Scientist: What part of the target does the binder cover?

Colleague: A surface built from helices and the loops beside them. Its middle is mostly greasy, and acidic side chains sit along one side, so a binder can use both nonpolar contact and positive charge. The target is a putative oxidoreductase/dehydrogenase from Actinomycetes with a Rossmann-like domain, and the binder is a nanobody.

Scientist: Here are the two chains, each numbered sequentially from its first residue, so the numbers are not a standard antibody scheme.

Target: MAGADASRRPGRLGVGIVGAGRVGAVLGAALRSAGHAVVGVAAVSEASRERAENLLPGVPVLEVPDIIERAELVLLTVPDDALPTLVEGLAQLGVWQAGQLVVHTSGRYGTAVLGPARAAGAIPLAIHPAMTFTGMSLDLGRLPDSMFGITAPSAVLPIAQALVVEMGAEPVVIEE

Starting binder: EVQLVESGGGLVQAGGSLRLSCVASGIDISTIALAWYRQPPGNERDWVATIYRSKTPYADSVKGRFTVSRDNAKNTLYLQMNSLEPEDTATYYCWDFNRGIWGQGTLVTVSS

Structure prediction before any mutation:
């Protein structure tokens, strides 16, 4: 019975969602609709837990370091002010992995903010959605009309472009 | 609402000891990753130590002198600082990885 492994399609990833705010929950749902496995979500407020339950049903709520250890793709959708400290702190815990894709959605930063993860061998990507998120399922219907900016090392730009297409949006490469 | 409140700072002579506390409210510290940072006067915040489960990494500059611990019954994170040096002078902050929140800080001044 060789067909039992259909769930292991080439290019499909275990996704960790760090931050179940309006952006993270919607993009996590979009990636799951594209066939990725969402393996964990960080949701600390009652509002974010409710949003995760609605948009990412069945996904376990985990502590951030545990999400990093489980995921092949990490989506960091935390507030801009928290991003540099979190990336560094996770590096100090030793949880970043070589070959791991690490994506942030901050409009304030390029990929340099992910330096501590890159130093551990992770692959840094910045994706900037050019849309307003409500954090509700109707956002998923707006993705086809949206452009997402991408900054990444040149060797991995095709991966970032593919991720944005799988999210349902149109990728636009921008320089840092 | 979740809050982190540091205390235990003060003026101490070089070679002395202090224990800092970070009392959490609105959150159970036994299940989360917490860190100590410090900001020397006129400088950026530097990482000091982290505690999560069995992991307790330290910055090289404090290893062997500082110990991080927690008391789950008191919902309190501690930083025991021994063999203090003037370079340890800073405002010390605790920080929660999941929420990205800081306490207000406690000042430690080490005189020579």
């Amino acid at each position: 019975m060789a067909g039992a492994d259909a769930s292991r399609r080439p290019g499909r990833l275990g996704v960790g969602i760090v931050g179940a705010g309006r952006v993270g929950a919607v993009l996590g749902a979009a990636l799951r609709s594209a066939g990725h496995a969402v393996v964990g979500v960080a949701a600390v407020s009652e509002a974010s837990r409710e949003r995760a339950e609605n948009l990412l049903p069945g996904v376990p709520v985990l502590e951030v370091p545990d999400i990093i250890e489980r995921a092949e793709l990490v989506l960091l959708t935390v507030p801009d002010d928290a991003l540099p400290t979190l990336v560094e702190g996770l590096a100090q815990l030793g949880v970043w992995q070589a070959g791991q894709l690490v994506v942030h959605t901050s409009g304030r930063y390029g990929t340099a903010v992910l330096g501590p993860a890159r130093a551990a061998g992770a692959i840094p990507l910045a994706i900037h959605p050019a849309m307003t998120f409500t954090g509700m399922s109707l956002d998923l219907g707006r993705l086809p009309d949206s452009m997402f900016g991408i900054t990444a090392p040149s060797a991995v730009l095709p991966i970032a472009q593919a991720l944005v297409v799988e999210m349902g949006a149109e990728p636009v490469v921008i320089e840092e | 609402e979740v809050q982190l409140v540091e205390s235990g700072g003060g003026l101490v002579q070089a070679g002395g000891s202090l224990r800092l506390s970070c009392v959490a409210s609105g959150i159970d510290i036994s299940t989360i990753a917490l860190a100590w940072y410090r900001q020397p006067p006129g400088n950026e915040r530097d990482w000091v130590a982290t505690i999560y489960r069995s992991k307790t990494p330290y910055a090289d500059s404090v290893k062997g002198r500082f110990t991080v611990s927690r008391d789950n019954a008191k919902n309190t994170l501690y930083l025991q600082m021994n063999s203090l040096e003037p370079e340890d002078t800073a405002t010390y902050y605790c920080w929660d990885f999941n929420r990205g929140i800081w306490g207000q800080g406690t000042l430690v001044t080490v005189s020579s």

Colleague: One caution: everything here, contacts and outcomes alike, is inferred from computed structures, and nothing has been measured. In the starting model, the binder's Arg53 and Lys55 pair with the target's Asp66 and Glu69, while Trp95 and Phe97 cover its Leu86 region.

Scientist: Start with CDR2. True or false: P57Y would outperform the starting design, our current lead, in binding the target?

Colleague: False; it is predicted to do far worse, so the starting design stays. Pro57 rests against the target's Leu93. With tyrosine there, the model no longer places the binder reliably. Tyrosine's extra bulk may be hard to fit.

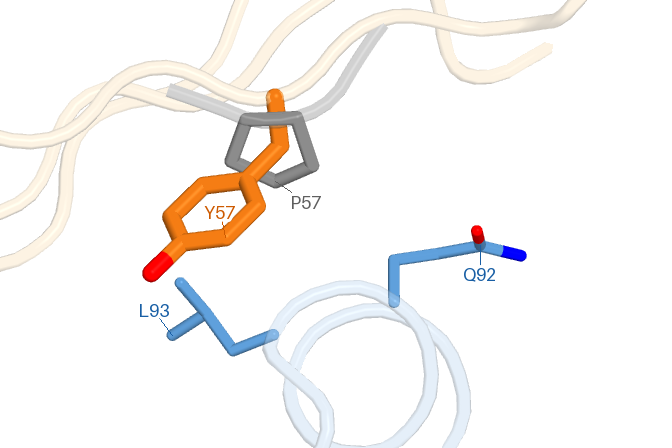
Close-up of P57Y laid onto the earlier design's pose, with the old side chain in gray, the new one in orange and the target's Gln92 and Leu93 in blue. Here and below, any dashes link polar atoms that lie close in one sampled model; the discussion ignores those that don't recur across predictions.

Scientist: Next, a pair: I29L in CDR1 and N98E in CDR3. Does this candidate bind better or worse than the current lead?

Colleague: Better, by prediction, and it becomes the current lead. Residue 29 has no steady target contact before or after. Asn98 touches the target's Val44, Glu63 and Val64, and hydrogen-bonds to Glu63 and to the backbone of Val64. Glu98 keeps the backbone bond but now sits near Glu63 with the same charge. The contacts don't explain the gain, and the pair can't be separated.

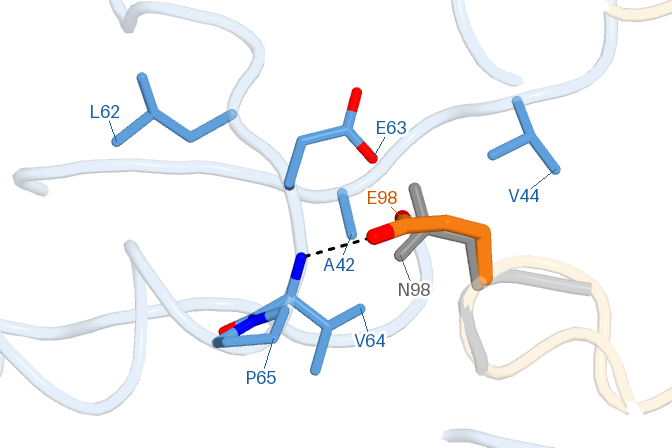
Close-up of N98E with the target's Ala42, Val44, Leu62, Glu63, Val64 and Pro65.

Scientist: If you tried T31Y with I32R, both in CDR1, what would you anticipate for binding?

Colleague: A steep decline in predicted binding; the current lead stays. Thr31 and Ile32 only graze the target's Glu63, and in the candidate neither new residue has a dependable position. An arginine near Glu63 looks sensible on charge, yet it brings no predicted benefit here. Two bulkier side chains may disturb the loop, though which matters more is unclear.

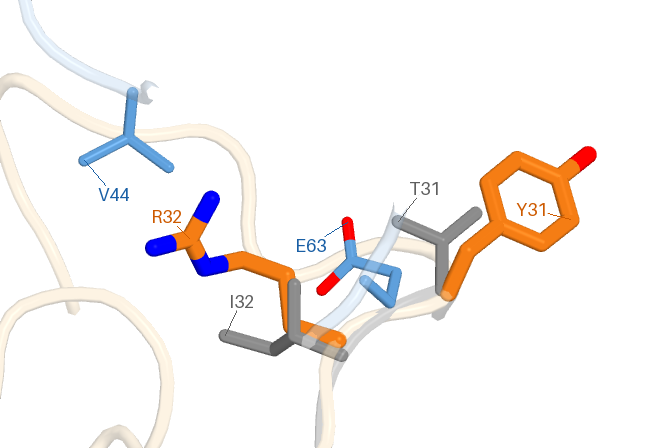
Close-up of T31Y and I32R with the target's Val44 and Glu63.

Scientist: True or false: Y52A plus S54G, in CDR2, would outperform the current lead?

Colleague: False; the prediction is far weaker binding, and the lead is unchanged. Tyr52 lies against the target's Glu63, Pro65 and Leu93 and hydrogen-bonds to Asp66; Ser54 has no steady contact. The candidate has no trustworthy placement. Alanine offers neither the ring nor the hydroxyl, a likely reason, but S54G changed too.

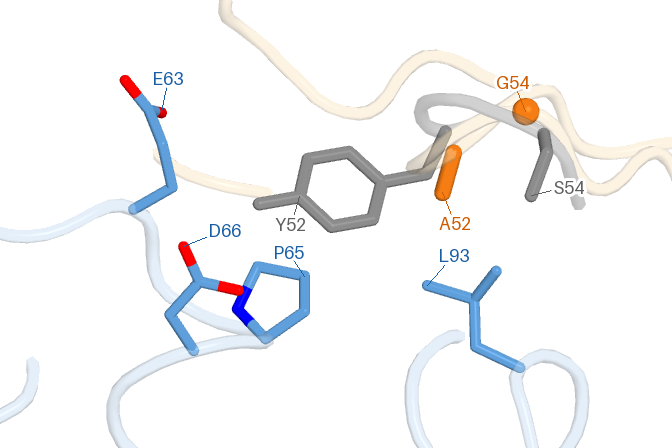
Close-up of Y52A and S54G laid onto the earlier design's pose, with the target's Glu63, Pro65, Asp66 and Leu93.

Scientist: What about I32L together with E98N? Better or worse?

Colleague: Much worse, as modelled, so the current lead holds. Leu32 grazes Glu63 just as Ile32 did. Asn98 keeps the hydrogen bond to the target's Val64 backbone but loses contact with Val64 itself. Elsewhere, Lys55 loses its hydrogen bond to the backbone of Leu93, and Phe97 its contact with Leu93, while Tyr37 gains a hydrogen bond to the backbone of Thr85. Those losses may contribute, but neither substitution can be blamed alone.

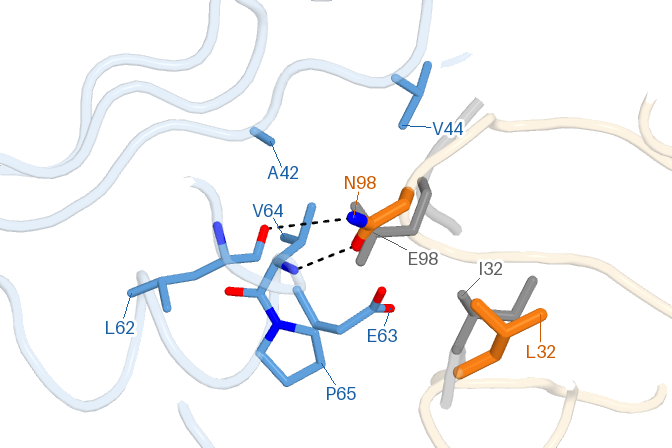
Close-up of I32L and E98N with the target's Ala42, Val44, Leu62, Glu63, Val64 and Pro65.

Scientist: If you tried Y52D with R53M in CDR2, what would you expect?

Colleague: A large predicted drop; the lead stays. Tyr52 has the contacts described earlier, and Arg53 forms a salt bridge with the target's Asp66. The candidate yields no reliable interface. Together the two changes remove a positive charge and add a negative one beside acidic residues, which plausibly hurts, though their shares are unknown.

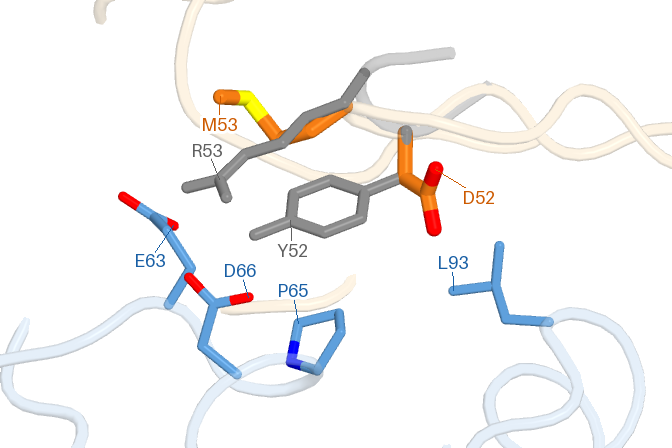
Close-up of Y52D and R53M laid onto the earlier design's pose, with the target's Glu63, Pro65, Asp66 and Leu93.

Scientist: True or false: R53N combined with E98Y would beat the current lead?

Colleague: False; it is expected to fall far short, and the lead remains. Asparagine is polar but uncharged, so it cannot replace Arg53's salt bridge to Asp66. Tyr98 replaces a glutamate that bonds to the Val64 backbone. Neither new residue is placed with confidence, and the pair leaves the cause open.

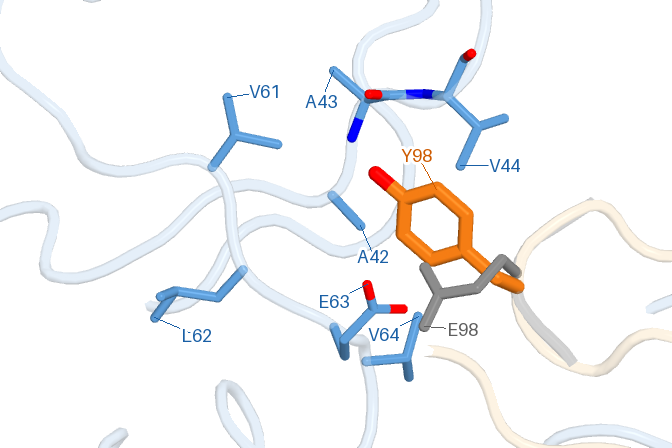
Close-up of E98Y laid onto the earlier design's pose, with the target's Ala42, Ala43, Val44, Val61, Leu62, Glu63 and Val64.

Scientist: Then take R53S alone. Better or worse?

Colleague: Far worse, according to the prediction, and the lead is kept. This isolates position 53: serine is short and neutral, so the salt bridge to the target's Asp66 cannot form, and the confident pose goes with it. Losing the positive charge is the likeliest reason.

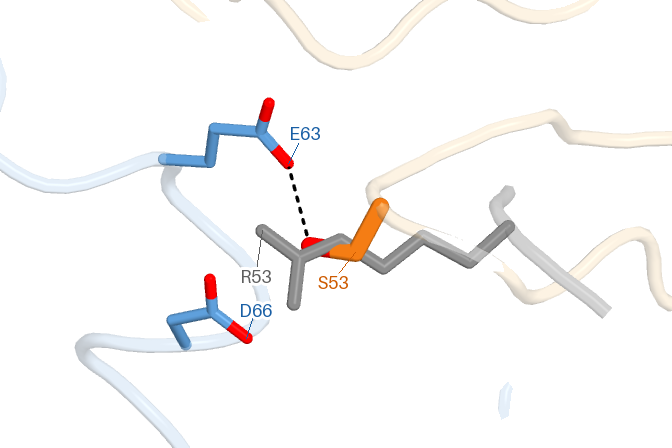
Close-up of R53S with the target's Glu63 and Asp66.

Scientist: And Y52V by itself: what outcome would you anticipate?

Colleague: A severe decline in modelled binding, with no change of lead. Valine is nonpolar, but it has no ring to spread over Pro65 and Leu93 and no hydroxyl to bond with Asp66. Either loss could explain why the binder is no longer placed reliably.

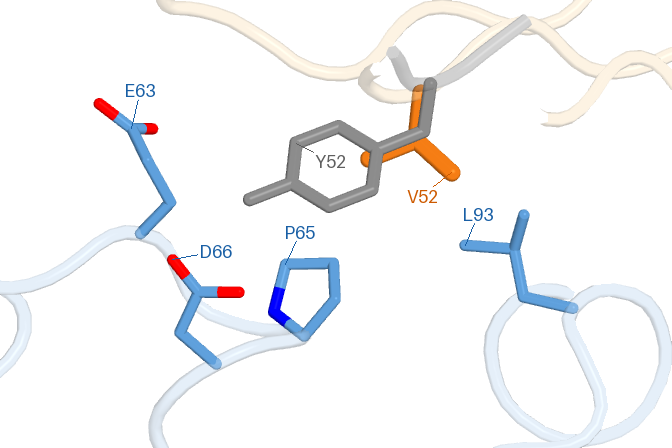
Close-up of Y52V laid onto the earlier design's pose, with the target's Glu63, Pro65, Asp66 and Leu93.

Scientist: In CDR3, would F97L with R99P outperform the current lead, true or false?

Colleague: False; predicted binding is much poorer, so the lead stands. Phe97 lies among the target's Leu86, Gly89, Leu90 and Leu93, and Arg99 touches Val44. Both positions lose their dependable placement. Leucine is greasy but not aromatic, which may matter; proline's part can't be separated.

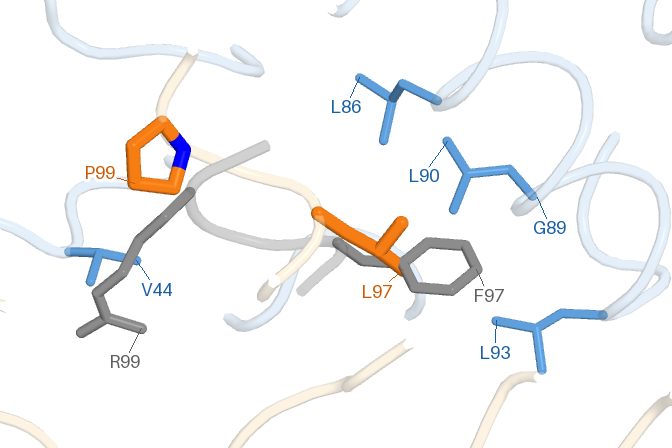
Close-up of F97L and R99P with the target's Val44, Leu86, Gly89, Leu90 and Leu93.

Scientist: Does T31S with S54G leave the binder better or worse than the current lead?

Colleague: Worse by a wide margin, the prediction says, and the lead is retained. The contacts barely account for it. Ser31 still only brushes Glu63, and Gly54, like Ser54, has no steady contact. Glu98 loses touch with Val44, while Tyr37 gains a hydrogen bond to the Thr85 backbone. The cause stays open.

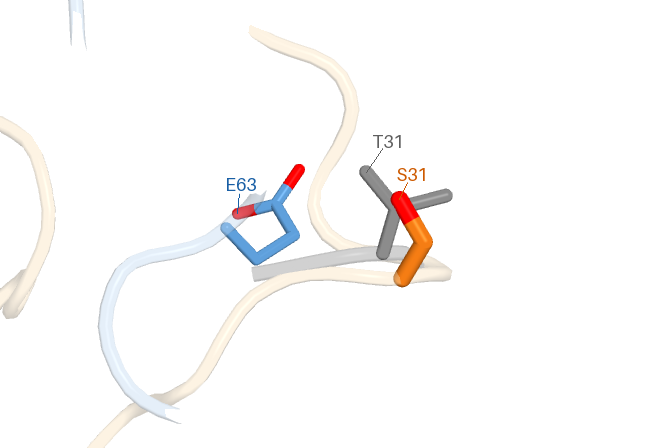
Close-up of T31S with the target's Glu63.

Scientist: If you tried F97I alone, what would you anticipate?

Colleague: A sharp predicted decline, leaving the lead in place. Isoleucine is also nonpolar, yet the model finds no reliable arrangement with it. With only this residue changed, the loss of the broad aromatic ring against the target's leucines is a reasonable suspect.

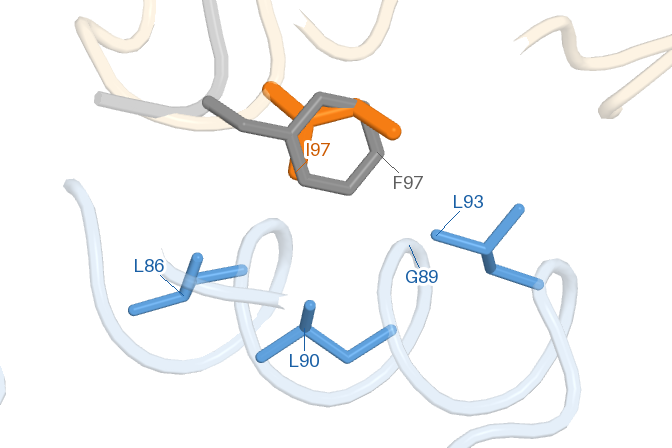
Close-up of F97I with the target's Leu86, Gly89, Leu90 and Leu93.

Scientist: True or false: F97V would do better than the current lead?

Colleague: False; it too is predicted to be far weaker, and the lead continues. Valine is smaller still and, like isoleucine, lacks the ring. Again the pose is lost, which fits the same inference.

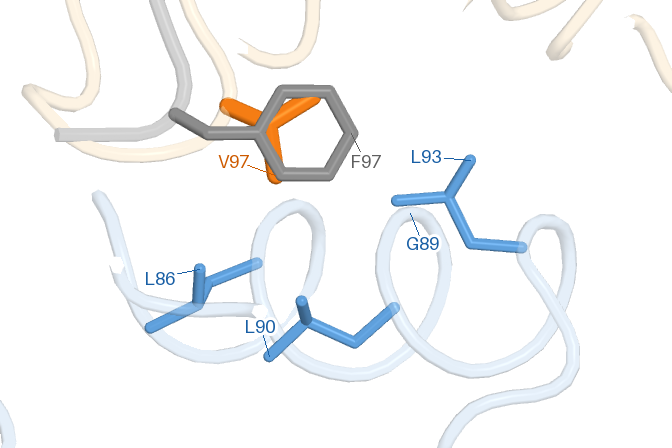
Close-up of F97V with the target's Leu86, Gly89, Leu90 and Leu93.

Scientist: Now G100F, also in CDR3. Better or worse?

Colleague: Much better, by prediction, and it becomes the current lead. Gly100 just grazes the target's Ala82; Phe100 reaches Val78, Pro79, Ala82 and Leu86. A large aromatic side chain probably gains by covering that nonpolar patch. Arg53 also adds a salt bridge to Glu63. In exchange, Phe97 gives up Leu86 and Glu98 gives up Val44, but Glu98 no longer crowds Glu63.

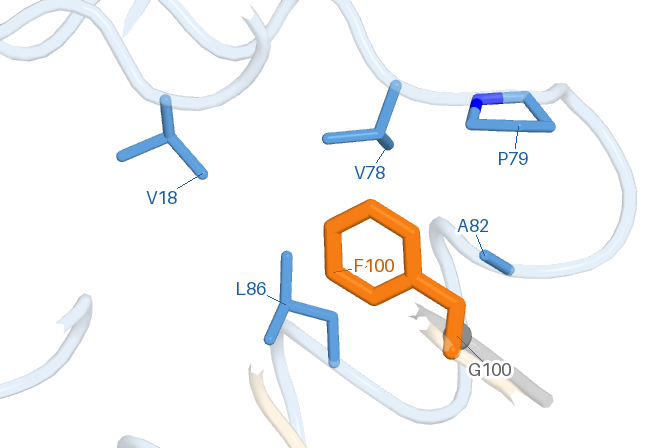
Close-up of G100F with the target's Val18, Val78, Pro79, Ala82 and Leu86.

Scientist: On that new lead, what would you expect from E98V?

Colleague: A marked decline in predicted binding, so the G100F design stays in front. Glu98 touches Glu63 and Val64 and hydrogen-bonds to the Val64 backbone. Valine touches Val44 instead and cannot make that bond, a likely part of the cost. Thr31's hydrogen bond and Arg53's salt bridge to Glu63 also disappear, though Phe97 regains Leu86.

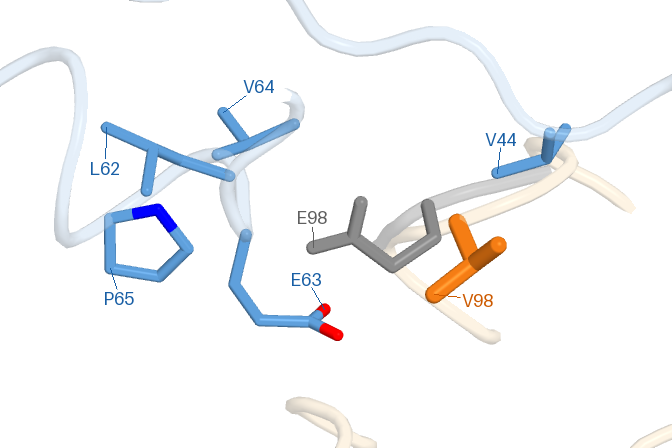
Close-up of E98V with the target's Val44, Leu62, Glu63, Val64 and Pro65.

Scientist: So which design finishes on top?

Colleague: The one carrying I29L, N98E and G100F, predicted to bind far better than the start.

Final binder: EVQLVESGGGLVQAGGSLRLSCVASGIDLSTIALAWYRQPPGNERDWVATIYRSKTPYADSVKGRFTVSRDNAKNTLYLQMNSLEPEDTATYYCWDFERFIWGQGTLVTVSS

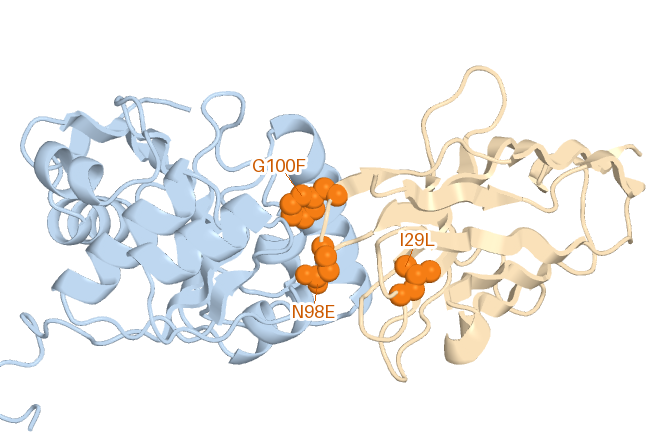
The whole final complex, with the target in pale blue, the binder in pale orange and the side chains that differ from the start as orange spheres.

Scientist: What does this target want from a binder?

Colleague: The predictions favor aromatic side chains over its nonpolar surface: Phe97 against Gly89, Leu90 and Leu93, and Phe100 against Val78, Pro79, Ala82 and Leu86. Leucine, isoleucine and valine all fare badly at 97, though leucine was tried only alongside R99P. Position 52 favors tyrosine, which combines a ring with a hydrogen bond to the acidic side.

Position 53 favors a positive charge facing Glu63 and Asp66; serine alone fails there, and asparagine and methionine fail in pairs. Lys55 plays a similar part with Glu69, but it was never varied.

At 98, glutamate is favored. Valine alone is predicted to be much worse, while the evidence on asparagine and tyrosine comes from paired changes. Why glutamate suits a spot near Glu63 remains unclear.

What to avoid: tyrosine at 57, trimming the aromatics, and neutralizing Arg53. Changes at 31 and 32 also deserve caution, since every candidate with one fell well behind, but always with a second substitution present.